# Editing a minibinder against an archaeal ACT domain-containing protein

The target is an ACT domain-containing protein from a Candidatus Bathyarchaeota archaeon.

Target sequence: MNYLSNTKIIRETVERNGKVFSAFYLEFRNACVLFLSEGADSLGTLSVSIPKRTGMGGLTASSILLGDRNIVAAKLLAERLSDIVGKVALVSVFTRTADDMEASRTFLELMKKVVAKKEEKE

Starting binder, 66 residues: MTTKEKVEKFGELLKEVLEEEGEDVEVTVDVDGDPAEIEIVSPEEVIALGSDNAEAFAIIYDIVTQ

This is the structural model for those sequences.
Amino acid sequence: MNYLSNTKIIRETVERNGKVFSAFYLEFRNACVLFLSEGADSLGTLSVSIPKRTGMGGLTASSILLGDRNIVAAKLLAERLSDIVGKVALVSVFTRTADDMEASRTFLELMKKVVAKKEEKE
Amino acid sequence: MTTKEKVEKFGELLKEVLEEEGEDVEVTVDVDGDPAEIEIVSPEEVIALGSDNAEAFAIIYDIVTQ
Repeated sequence: MNYLSNTKIIRETVERNGKVFSAFYLEFRNACVLFLSEGADSLGTLSVSIPKRTGMGGLTASSILLGDRNIVAAKLLAERLSDIVGKVALVSVFTRTADDMEASRTFLELMKKVVAKKEEKE
Repeated sequence: MTTKEKVEKFGELLKEVLEEEGEDVEVTVDVDGDPAEIEIVSPEEVIALGSDNAEAFAIIYDIVTQ
């Protein structure tokens, strides 16, 4: 395991349809955490995933820990982040007015920006 | 450990990790606020994470410290 001293806070924002969406990323030795919010930095539905290599037969490796909104987005994004980073991934999804499709698309874009920025700094 | 204690420990962990990376930060935790909040202050910026449920921070703490 490479334990580089590159644990960081990464922030990204996008504006879509008059709404501001933000990402706040933290990386720890054993896990990463991504907060995805519409508006202020707020925690919403919290999901966790492990990389699929450790999942049973390629089945979903994610669970909801708290919350009852944006469940599909929260699980999908945690699974993708975990596979990209190779660690346990915690993803929080908070929305105010965005519907599920708008939120999912926008948060996926934000996650891609975070990953790109992380790779640029490594 | 209580939820409040875990959230306070999470704030301490964030400060420790950021200082290990060379950042001079102060971290403030308000577990009893509405919302509950963790604030990270550096010379360049202030980041405030809010939650209507402080348990969310405690769960994150438990997982990242395993």

All structures and binding effects here come from computer predictions, with none measured in a lab.

## Design 1

Do E to K at position 21 and I to A at position 63 help, hurt or make no difference? They are predicted to hurt badly compared with the template, our best binder so far and currently the starting sequence.

In the template, E21 on the first helix grazes the target's S5, N6 and T7. I63, on the second, packs against target L90 and makes a backbone hydrogen bond to target N30. The edited binder has no reliable pose, and either edit could be responsible.

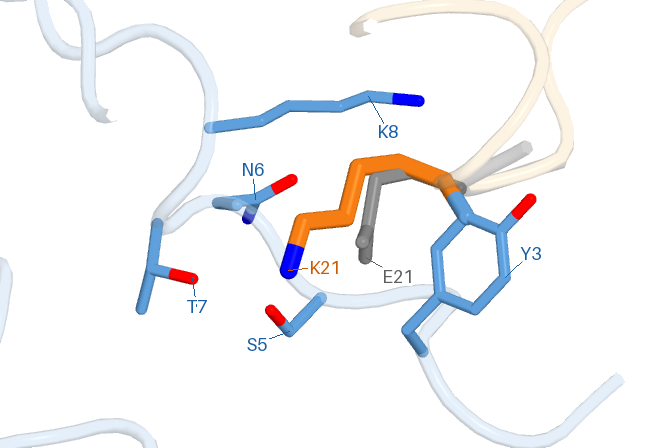
E to K at position 21 near target S5, N6 and T7, with the old side chain gray, the new one orange and the target's residues blue. Here and below, any dashes link polar atoms that lie close in one sampled model; the discussion ignores those that don't recur across predictions.

## Design 2

What happens to binding with E to H at position 21 and I to A at position 47? It probably deteriorates sharply.

H21 settles against the target's K8 and I9. On the third strand, though, I47 covered target R11 and F24, while A47 only brushes target D41. Binder E23 gains a salt bridge to target R11 and binder A56 meets target L43, but binder I59 loses target L46. Uncovering F24 may be the main cost, although neither edit is tested alone.

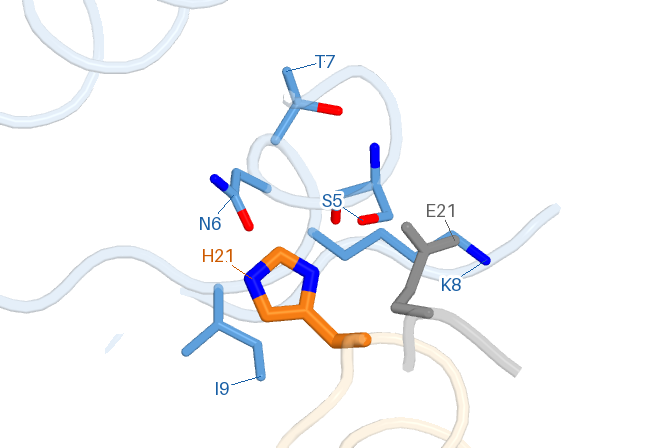
E to H at position 21, beside target K8 and I9.

## Design 3

Does Q in place of L, the edit L to Q at position 13, hold the target more firmly than the template does? No, much less firmly, according to the prediction.

L13, on the first helix, rests against the target's F28. Glutamine hardly reaches it, and binder I59 again loses target L46. A polar amide is likely a poor partner for this aromatic ring.

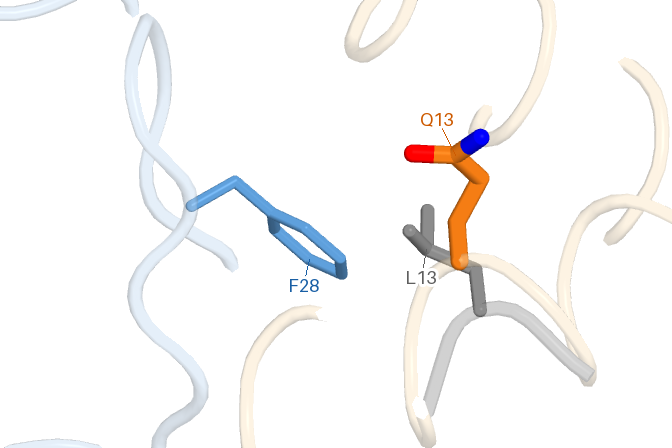
L to Q at position 13, next to target F28.

## Design 4

Is L to T at position 49 an upgrade or a downgrade? A large predicted downgrade.

L49, on the third strand, nestles against the target's F24 and F35. With threonine, the binder cannot be placed with confidence, perhaps because a shorter, more polar side chain fails to cover those rings.

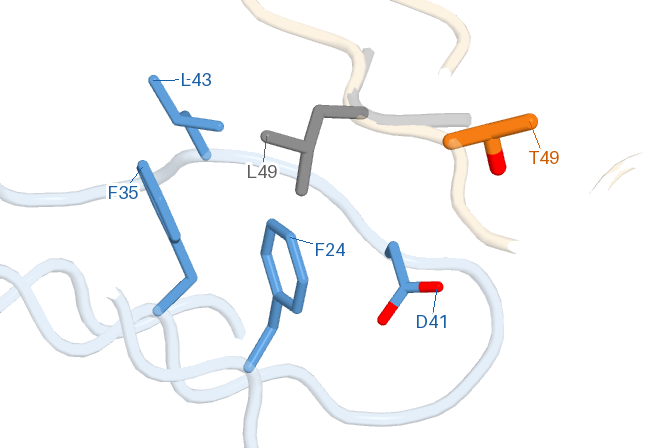
L to T at position 49, overlaid on the template's pose near target F24 and F35.

## Design 5

Does A to Y at position 48 make the binder less effective? Yes, the modelled binding is far weaker.

This third-strand residue only skims the target's D41, whether it is alanine or tyrosine. The contacts do not explain the drop.

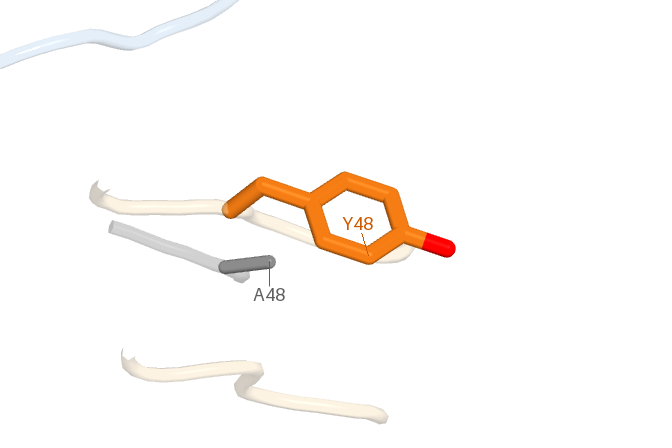
A to Y at position 48, with no target residue near enough to draw.

## Design 6

How does binding fare with F to Y at position 10 and S to N at position 51? It is predicted to be severely impaired.

F10, on the first helix, has marginal contact with the target's F28, and S51, on the third strand, sits against target L43. One edit adds a hydroxyl and the other a bulkier amide. Together they leave no dependable pose, and their effects cannot be separated.

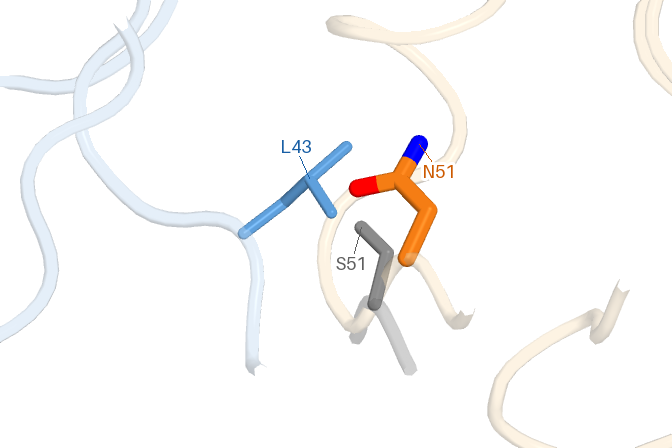
S to N at position 51, overlaid on the template's pose beside target L43.

## Design 7

Are L to W at position 13 and E to W at position 45 helpful, harmful or neutral? Very harmful, in the model.

L13 leans on the target's F28, while E45, on the third strand, forms a salt bridge with target R11. With the tryptophans, no convincing complex emerges. Crowding at 13 and the lost charge at 45 are both plausible causes.

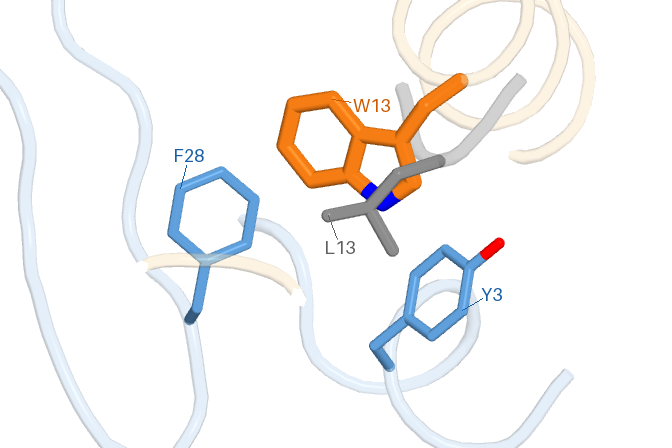
L to W at position 13, with target Y3 and F28.

## Design 8

What becomes of binding with I to L at position 47 and F to I at position 57? It probably gets much worse.

I47 lies against the target's R11 and F24, and F57, on the second helix, against target L43. Both replacements are hydrophobic, yet the pose becomes uncertain. Shape may matter as much as greasiness at one or both positions.

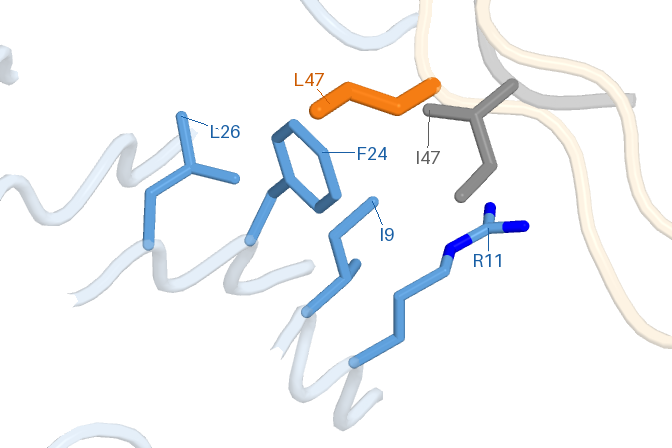
I to L at position 47, overlaid on the template's pose near target R11 and F24.

## Design 9

Do E to Q at position 21 and L to K at position 49 tighten the binder's grip? No, the predicted grip is far looser.

The complex is no longer placed reliably. E21 has only glancing target contacts, whereas L49 fits against the target's F24 and F35. A charge beside those rings is the likelier problem, though the pairing prevents a firm verdict.

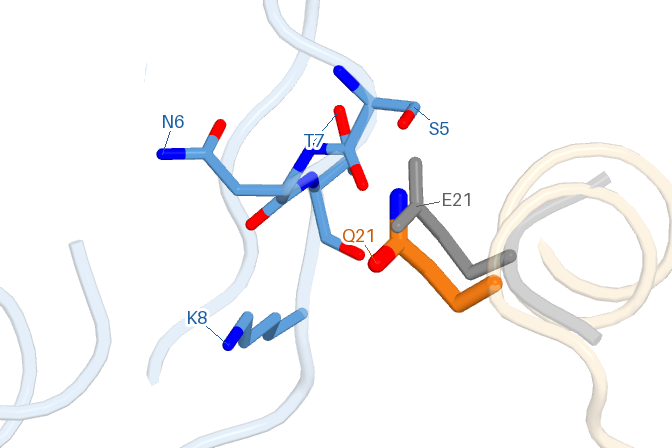
E to Q at position 21, overlaid on the template's pose near target S5, N6 and T7.

## Design 10

Is V to L at position 17 a step up or a step down? A step up in predicted binding.

V17, on the first helix, contacts the target's T7 and F28. L17 instead packs against target L4, K8, I9 and L26, and binder E20 also picks up target L4. Leucine's extra reach seems to fill this largely hydrophobic patch better. This design becomes the template.

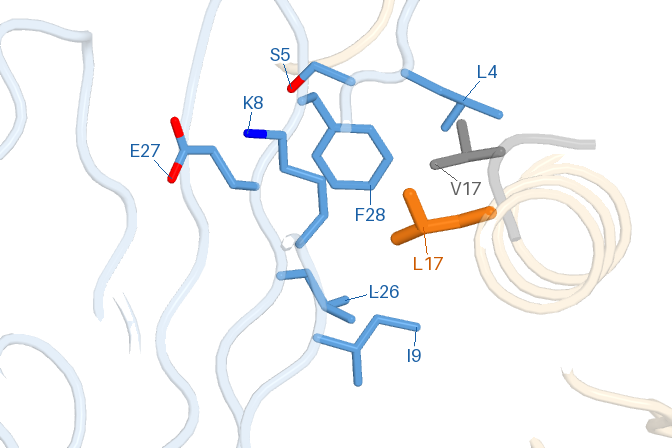
V to L at position 17, among target L4, K8, I9 and L26.

## Design 11

Does L to W at position 17 weaken the binder? Yes, considerably, by the model's estimate.

Tryptophan keeps the target's K8 but trades L4, I9 and L26 for E27 and F28. Binder L14, E20 and T65 also lose their packing on target L26, L4 and Y3, respectively. The ring is probably too bulky for the space leucine occupies.

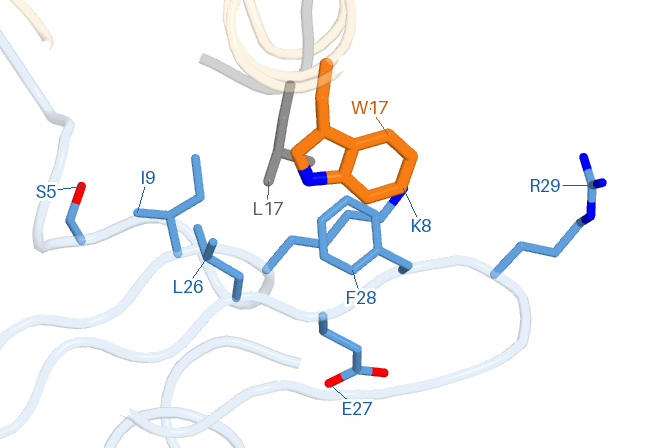
L to W at position 17, near target K8, E27 and F28.

## Design 12

What is the effect of L to A at position 17? Predicted binding is greatly impaired.

Alanine touches the target's L4, T7 and I9 but gives up K8 and L26, and binder E20 lets go of target L4. Alongside the valine and tryptophan results, this suggests a space best filled by something of leucine's size.

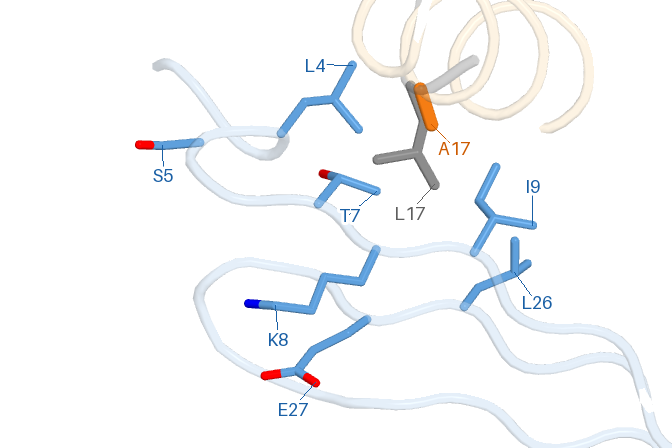
L to A at position 17, near target L4, T7 and I9.

## Design 13

Does N to L at position 53 help, hurt or change nothing? It is expected to hurt a great deal.

N53 sits in a binder loop, just grazing the target's L66. With leucine there is no trustworthy pose. So faint a contact cannot explain that, though asparagine may support the loop's shape.

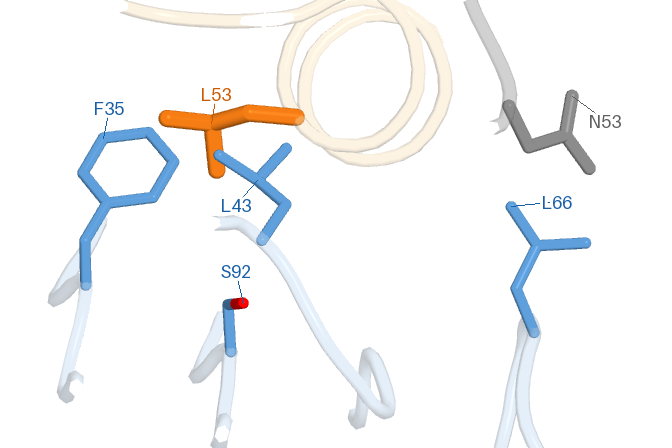
N to L at position 53, overlaid on the template's pose near target L43 and L66.

## Design 14

Where does binding go with E to K at position 16 and L to Q at position 18? Probably steeply down.

Both are on the first helix, where E16 brushes the target's L4 and L18 presses on target I9. The edited binder finds no settled position. Lost hydrophobic cover for I9 is a reasonable suspect, but the charge reversal could contribute.

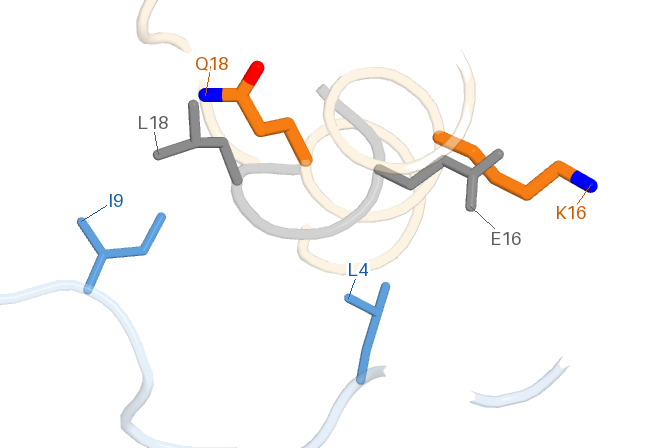
L to Q at position 18 and E to K at position 16, overlaid on the template's pose with target L4 and I9.

## Design 15

Is the target bound more firmly with I to Q at position 47 and I to W at position 63? No, the model has it bound far less firmly.

The edits put a polar group where I47 meets the target's R11 and F24, and a large ring where I63 meets target L90. Either mismatch might account for the lack of a clear pose.

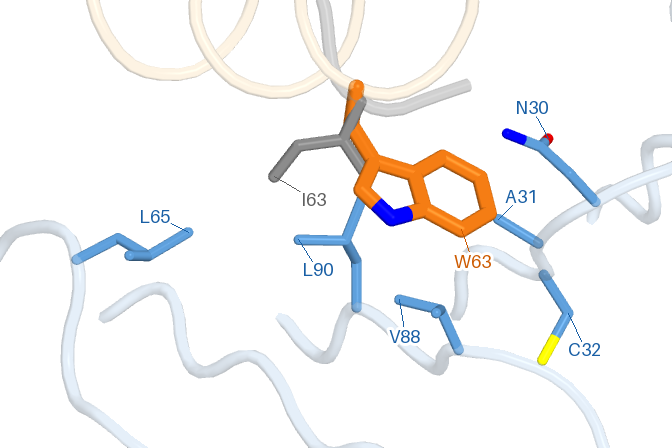
I to W at position 63, overlaid on the template's pose near target N30 and L90.

## Design 16

Do L to H at position 17 and L to K at position 49 make an upgrade or a downgrade? A major downgrade, as computed.

Leucines that packed on the target's I9 and L26, and on its F24 and F35, give way to a polar ring and a charge. No credible pose remains. This fits the apparent preference for leucine at both positions, without showing which edit costs more.

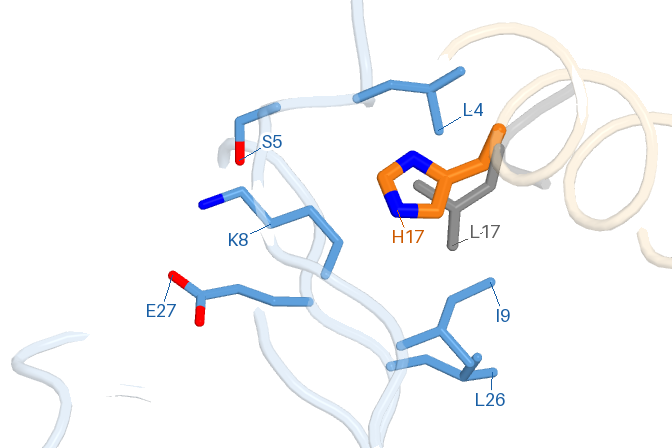
L to H at position 17, overlaid on the template's pose near target I9 and L26.

## Design 17

Do E to L at position 20 and T to I at position 65 reduce the binder's effectiveness? Yes, predicted binding falls a long way.

On the first helix, L20 packs on the target's L4 just as E20 did. On the second, T65 had packing and a backbone hydrogen bond with target Y3, whereas I65 makes no stable contact. Binder I59 also loses target L46. The losses point tentatively to position 65.

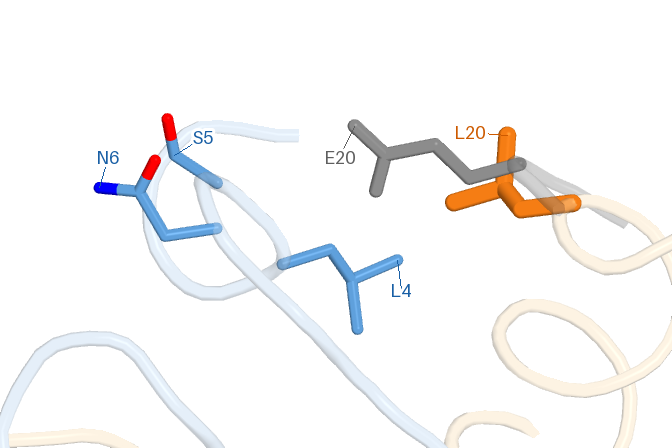
E to L at position 20, beside target L4.

## Design 18

How does binding respond to L to Q at position 14 and L to M at position 49? It is modelled as heavily impaired.

L14, on the first helix, packs against the target's L26, and L49 against target F24 and F35. The new pose is unreliable. Methionine is a fairly mild substitute, but the accompanying polar glutamine hides whether it is tolerated.

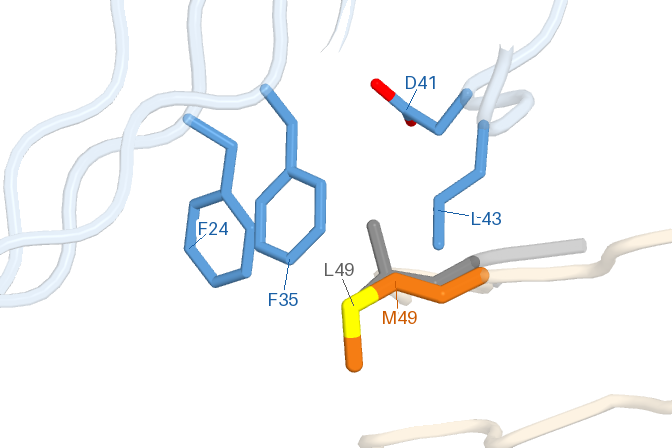
L to M at position 49, overlaid on the template's pose near target F24 and F35.

## Design 19

Are E to L at position 23 and G to K at position 50 a help, a hindrance or neither? They are predicted to help.

E23, in a loop, has no lasting target contact, while L23 lightly touches the target's I9. On the third strand, K50 keeps glycine's backbone hydrogen bonds to target D41 and L43. Binder L17 and E20 lose target L4, and binder L14 loses target L26.

These contacts do not explain the gain, and neither edit can be credited alone. Lysine might steady the strand or complement the acidic D41, though no salt bridge appears. Both edits join the template.

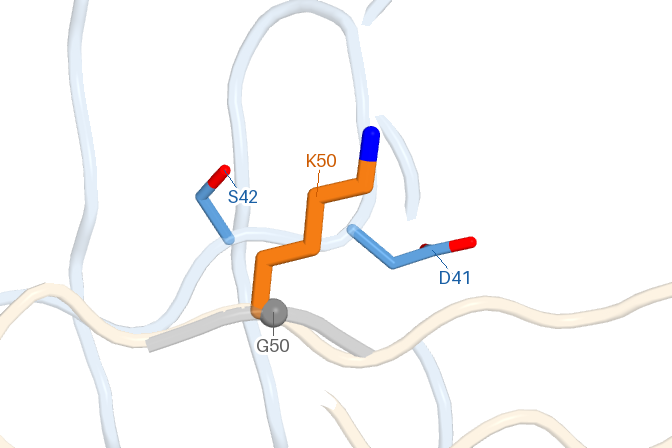
G to K at position 50, near target D41 and S42.

## What this target wants

The best binder is design 19, which combines V to L at position 17, E to L at position 23 and G to K at position 50. It has a confidently modelled interface and far better predicted binding than the start.

Final sequence: MTTKEKVEKFGELLKELLEEEGLDVEVTVDVDGDPAEIEIVSPEEVIALKSDNAEAFAIIYDIVTQ

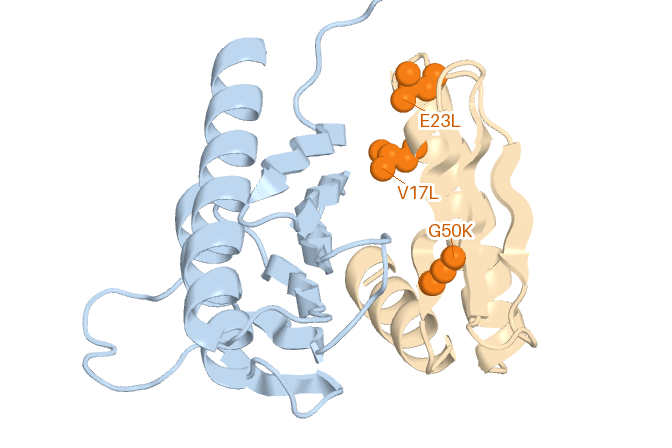
The final complex, with the target pale blue, the binder pale orange and the side chains that differ from the start as orange spheres.

The predictions favor medium-sized hydrophobic side chains on the binder's first helix. L13 covers target F28, L18 covers target I9, and L17 reaches target I9, L26 and F28. Position 17 has the clearest preference, with leucine ahead of valine, alanine and tryptophan.

On the strands, the favored design sets I40, I47 and L49 against target F24, with L49 also reaching target F35. Acidic E45 pairs with target R11, and the backbone of K50 bonds to target D41 and L43. Binder S51 and F57 both pack on that same L43.

The second helix supplies more hydrophobic cover: I59 on target L46 and L66, I60 on target V33, F35, L46 and L90, I63 on target L90, and V64 on target F28. Binder I63 and Q66 add backbone hydrogen bonds to target N30. Many of these roles rest on the modelled structure rather than on isolated edits.

The predictions argue against polar replacements at binder positions 13 and 49, and against much smaller or larger residues at 17. They also advise caution where contact is slight, since tyrosine at 48 and leucine at 53 each sharply reduce computed binding on their own.